Biochemist: The target is a type II toxin-antitoxin system death-on-curing family toxin from Phytoactinopolyspora.

Target sequence: MAINRRFTGLAVRDVGLLASALGRPQASAFGQDAYPDLWSKAAALVHSVIRNHPFMEANKRTATVLALNLLRMNGTDVGNVDTEAMLSIAVAVANSDIDVDKVAVALRVAVERIEPFDPRRLC

Starting minibinder: SDEEDFIDLAAYYTALIVSKDPKEVEKRFLKLFPKFKDGNFPKFKDGESKEEFLKLFREFVEKFQ

All structures and binding effects here are computed, and none has been tested experimentally.

Does V25P, in the binder's second helix, weaken or strengthen the association?

Structural biologist: Val25 rests against the target's Met73. The mutation is predicted to weaken binding, leaving no reliable docked arrangement. Proline lacks a backbone NH and may distort the helix.

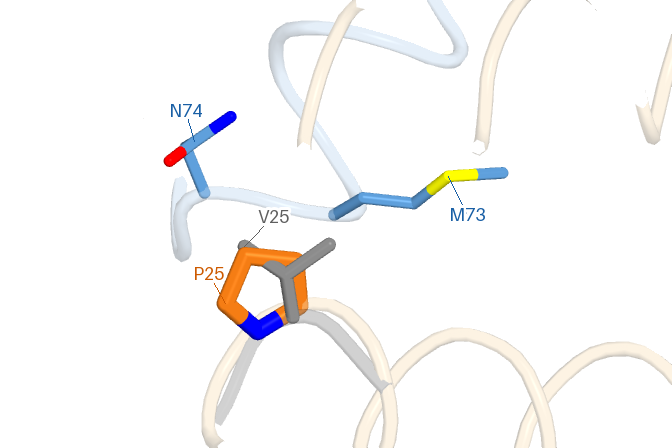
V25P near the target's Met73 and Asn74, with the old side chain gray, the new one orange and target residues blue. Throughout, dashed lines are the polar contacts of just the one model drawn; the text counts only contacts that most of the models share.

Biochemist: Should E3G, in the first helix, go into affinity maturation?

Structural biologist: Glu3 touches the target's Phe7 and hydrogen-bonds to its backbone. The mutation is optional; predicted binding hardly changes. Glycine only grazes the target's Thr8 and Leu10, so that hydrogen bond seems dispensable. The starting design remains our template.

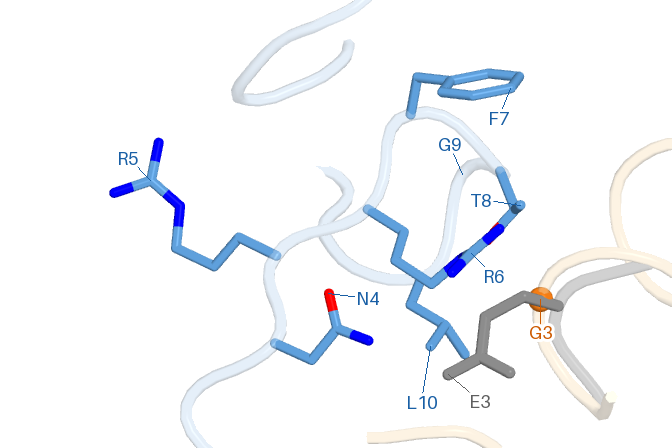
E3G beside the target's Phe7, Thr8 and Leu10.

Biochemist: How does V25Q compare with the template?

Structural biologist: This again replaces the valine against the target's Met73, and it is predicted to underperform. Glutamine keeps that contact and hydrogen-bonds to the target's Asn74, but the binder's Arg28 loses its packing against Met73 and Gly75. A compact nonpolar side chain may fit this patch better.

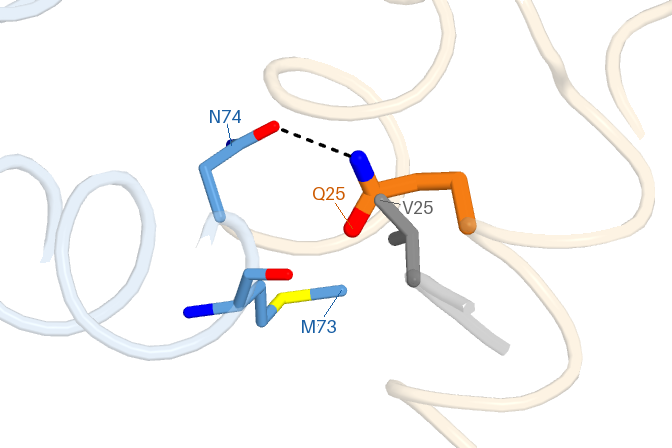
V25Q with the target's Met73 and Asn74.

Biochemist: With I17L in the first helix, would the complex be more or less stable?

Structural biologist: Ile17 contacts the target's Gln26 and hydrogen-bonds to it through the binder's backbone. The complex is predicted to be much more stable, so this mutant becomes the template. Leucine loses the hydrogen bond but lies against both Gly23 and Gln26 of the target, and the binder's Val18 now reaches Gln26 too. Branching farther from the backbone probably suits both the helix and this surface.

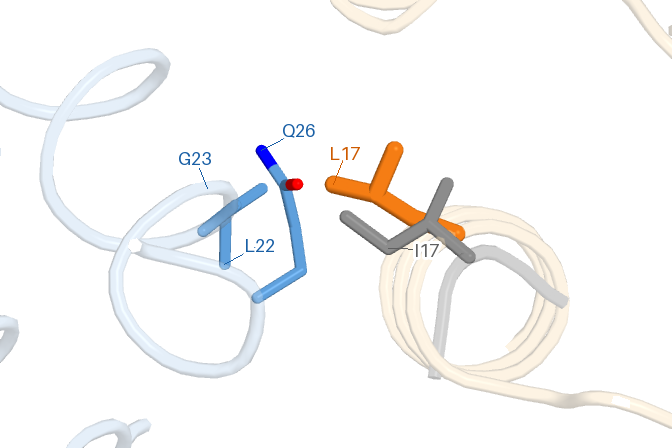
I17L with the target's Leu22, Gly23 and Gln26.

Biochemist: Is E24K predicted to bind less well than the template?

Structural biologist: Glu24, in the second helix, has no lasting contact with the target. Yes, the predicted binding is weaker. Lysine makes no lasting contact either, so the contacts don't explain this.

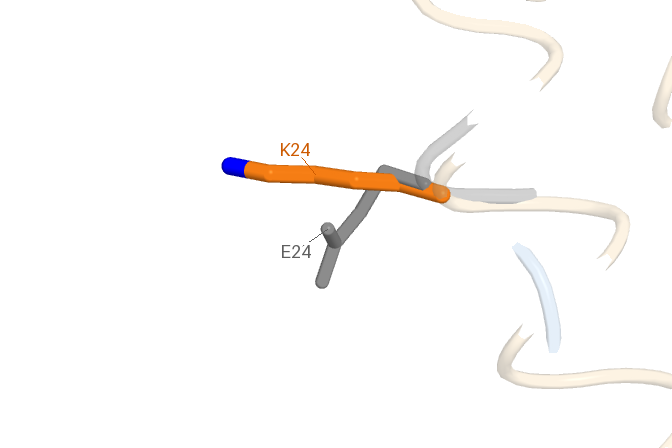
E24K, with no target residue close enough to draw.

Biochemist: Would I7F+S19E+F33L+F57N count as affinity-maturing?

Structural biologist: The binder's Ile7 touches the target's Leu10, Ser19 grazes Asn74, Phe33 meets Asn69, and Phe57 meets Leu22. No, predicted affinity falls sharply, and no dependable complex emerges. Crowding at position 7 or lost hydrophobic packing at 57 could contribute, but the mutations can't be separated.

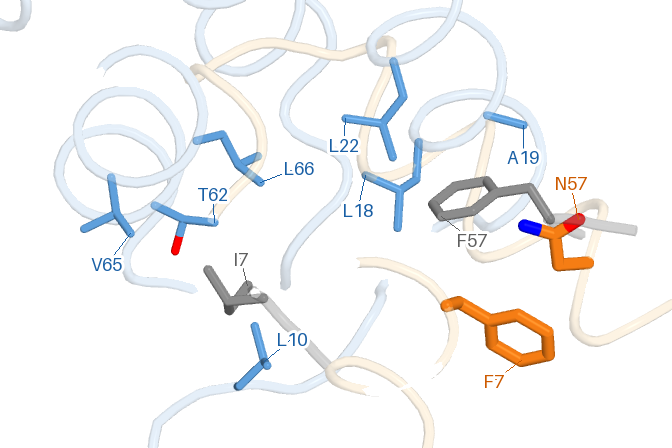
I7F and F57N laid onto the earlier design's pose, near the target's Leu10, Leu22, Thr62 and Leu66.

Biochemist: Does F6I, in the first helix, weaken or strengthen the association?

Structural biologist: Phe6 sits against the target's Leu18 and Phe55. The prediction is that it does neither, so the template stays. Isoleucine touches the target's Val12 instead, while the binder's Phe57 picks up Leu18. Such repacking may compensate for the missing ring.

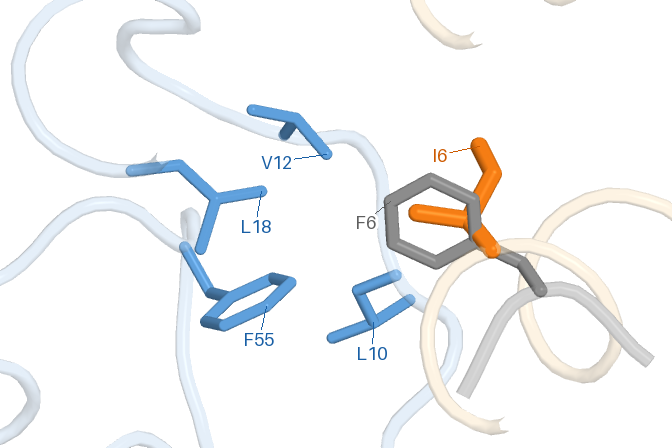
F6I among the target's Val12, Leu18 and Phe55.

Biochemist: Should E3G+Y12S+K50S+F64L go into affinity maturation?

Structural biologist: The binder's Glu3 contacts the target's Phe7 and Leu10, Tyr12 meets Met73, Lys50 meets Gln26, and Phe64 brushes Leu10. No; the set is predicted to undermine binding severely, with no convincing placement of the binder. E3G alone was neutral in the starting design, which casts suspicion on the others without singling one out.

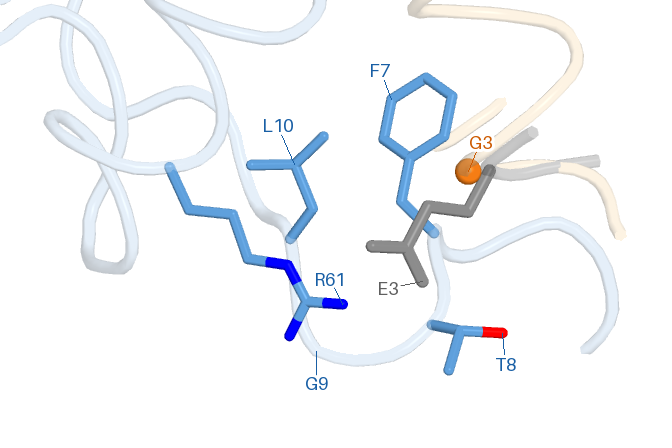
E3G near the target's Phe7, Leu10 and Arg61.

Biochemist: How does R28Y, in the second helix, compare with the template?

Structural biologist: Arg28 lies against the target's Met73 and Gly75 and hydrogen-bonds to the Met73 backbone. The mutant is predicted to underperform by a wide margin, and its docking is uncertain. A rigid ring probably can't reproduce arginine's flexible reach to the end of that target helix.

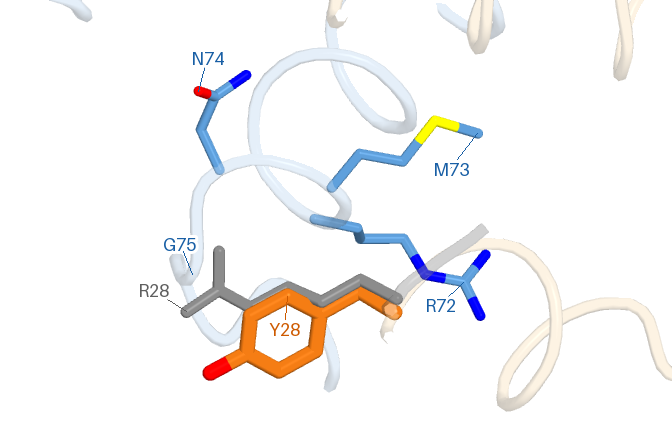
R28Y with the target's Arg72, Met73, Asn74 and Gly75.

Biochemist: With I7Y, would the complex be more or less stable?

Structural biologist: Ile7, in the first helix, touches the target's Leu10. The complex is predicted to be far less stable, and no binding position can be trusted. Tyrosine may be too bulky here.

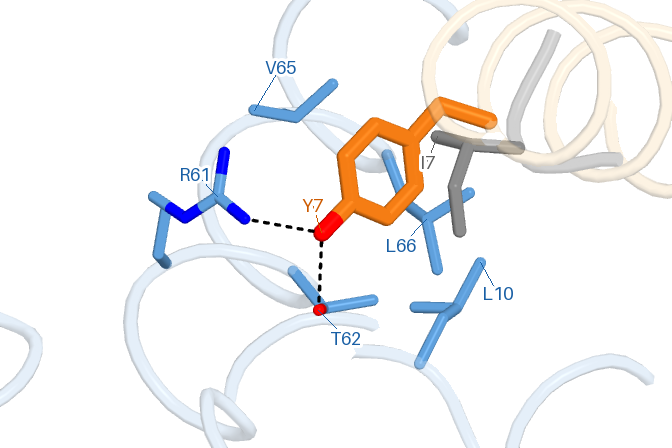
I7Y near the target's Leu10, Thr62, Val65 and Leu66.

Biochemist: Is T14V+L54E+L56E+V61L predicted to bind less well than the template?

Structural biologist: Thr14, in the first helix, skims the target's Leu22, Pro25, Leu45 and Leu70. In the third helix, Leu54 grazes the target's Gly23, Leu56 has no regular partner, and Val61 contacts Val15 and Leu18. No, better binding is predicted, and the whole set enters the template.

Val14 settles against the residues that threonine only skimmed. Glu54 just brushes the target's Gln26, Glu56 makes no persistent contact, and Leu61 grazes Leu22. Replacing a hydroxyl with a methyl in a hydrophobic pocket is a plausible reason, but no mutant isolates it.

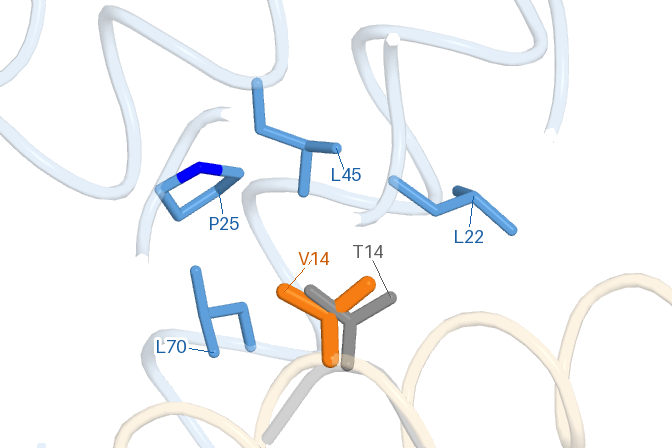
T14V among the target's Leu22, Pro25, Leu45 and Leu70.

Biochemist: Would I7M count as affinity-maturing?

Structural biologist: The binder's Ile7 now contacts the target's Leu10, Thr62, Val65 and Leu66. No, it is predicted to erode affinity. Methionine keeps all but Leu10, while the binder's Ala11 loses Leu66 and Phe33 loses Asn69. Isoleucine's compact branched shape may fill the site better than a longer chain or a ring.

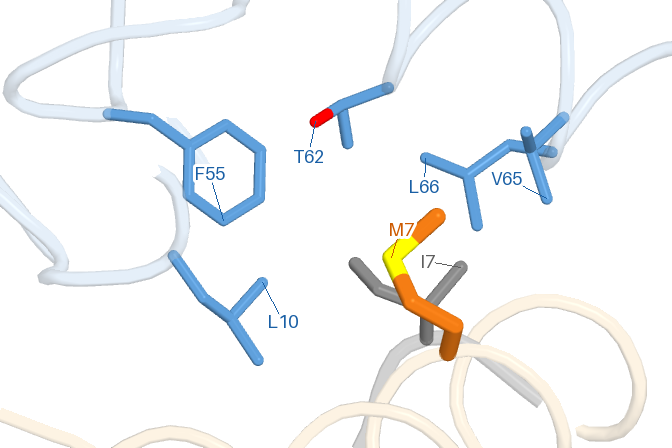
I7M with the target's Leu10, Thr62, Val65 and Leu66.

Biochemist: Does R28T weaken or strengthen the association?

Structural biologist: Arg28 still touches the target's Met73 and Gly75, with its hydrogen bond to the Met73 backbone. The mutation is predicted to weaken binding. Threonine retains only the Met73 packing, although the binder's Asp8 gains a hydrogen bond to the target's Asn69. Together with tyrosine, this suggests the site prefers a long, flexible hydrogen-bond donor.

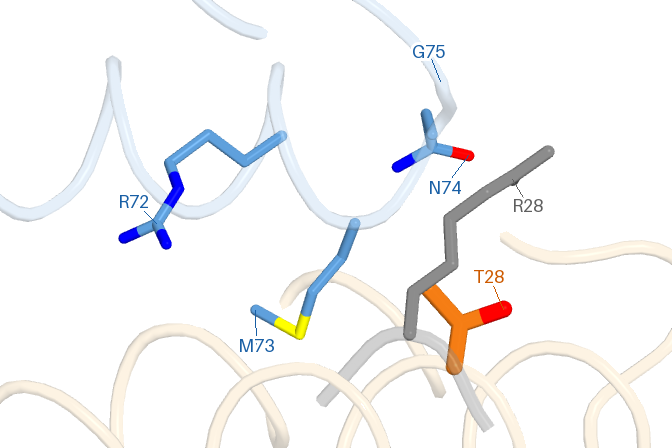
R28T beside the target's Met73 and Gly75.

Biochemist: Should E54M, in the third helix, go into affinity maturation?

Structural biologist: Glu54 only brushes the target's Gln26. Yes; the mutation is predicted to boost binding and joins the template. Methionine has no consistent target contact, so the effect may be indirect. Elsewhere, the binder's Asp8 forms a salt bridge with the target's Arg5, and Ile7 gains the target's Phe7 while losing Val65.

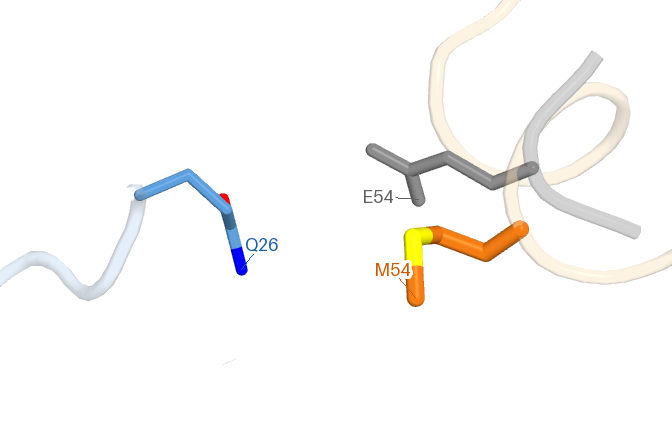
E54M near the target's Gln26.

Biochemist: How does L16V, in the first helix, compare with the template?

Structural biologist: Leu16 makes no sustained contact with the target. The mutant is predicted to outperform the template and replaces it. Valine makes none either, but the binder's Val14 regains the target's Pro25 and Arg58 reaches Ala19, while some other contacts lapse. The helices may shift subtly, though the cause is unclear.

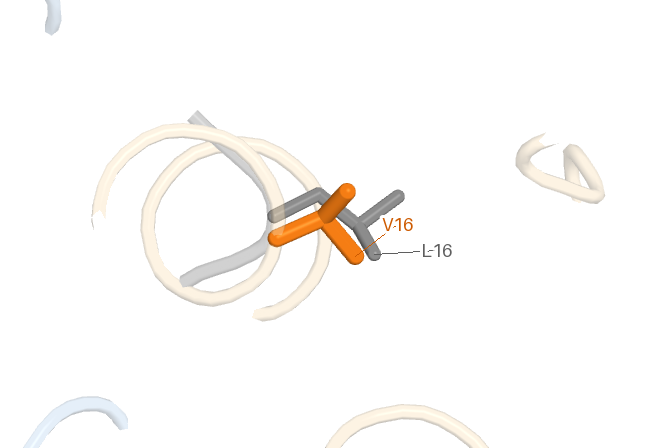
L16V, with no target residue close enough to draw.

Biochemist: With I7Y in this template, would the complex be more or less stable?

Structural biologist: The binder's Ile7 contacts the target's Phe7, Leu10, Thr62 and Leu66. The complex is predicted to be less stable. Tyrosine keeps only Thr62 and adds Phe55, and the salt bridge from the binder's Asp8 to the target's Arg5 disappears. Again, the ring seems a poor fit.

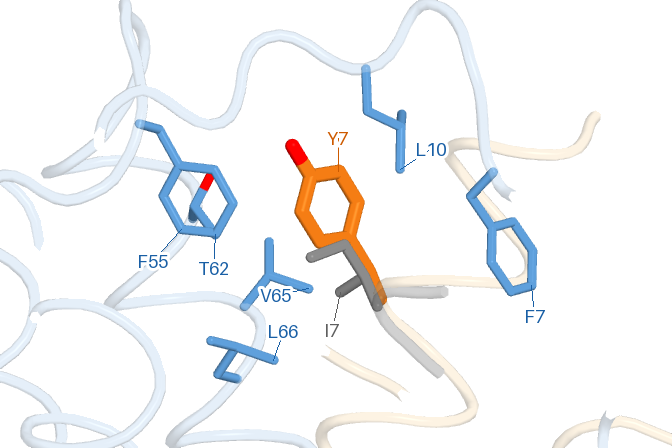
I7Y among the target's Phe7, Leu10, Phe55, Thr62 and Leu66.

Biochemist: Which design is best overall?

Structural biologist: The one carrying T14V+L16V+I17L+L54M+L56E+V61L relative to the start. It is predicted to bind far better than the starting design, with a confidently modelled interface.

Final sequence: SDEEDFIDLAAYYVAVLVSKDPKEVEKRFLKLFPKFKDGNFPKFKDGESKEEFMKEFREFLEKFQ

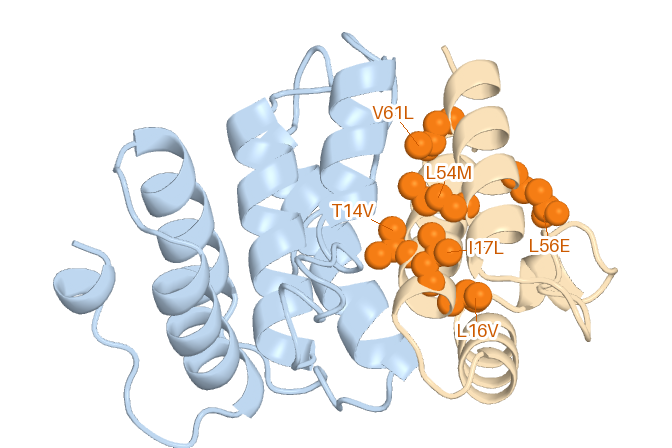
The final complex, with the target pale blue, the binder pale orange and side chains that differ from the start as orange spheres.

Biochemist: What does this target want from a binder?

Structural biologist: The predictions favor well-fitted nonpolar side chains along the first helix: isoleucine at 7 against the target's Phe7, Leu10, Thr62 and Leu66, and leucine at 17 against Gln26. Valine at 14 fits among the target's Leu22, Pro25 and Leu70, though it was only tried in combination.

The target's Met73 is surrounded by the binder's Tyr12, Ala15, Val25, Arg28 and Phe29. There the models prefer compact valine at 25 and arginine at 28, which reaches the target's backbone. From the third helix, Phe57 and Leu61 cover the target's Leu22. Val16 and Met54 are also favored, despite lacking steady target contacts.

Binder position 3 tolerates glycine, and position 6 isoleucine. The predictions argue against tyrosine or methionine at 7, lysine at 24, proline or glutamine at 25, and tyrosine or threonine at 28.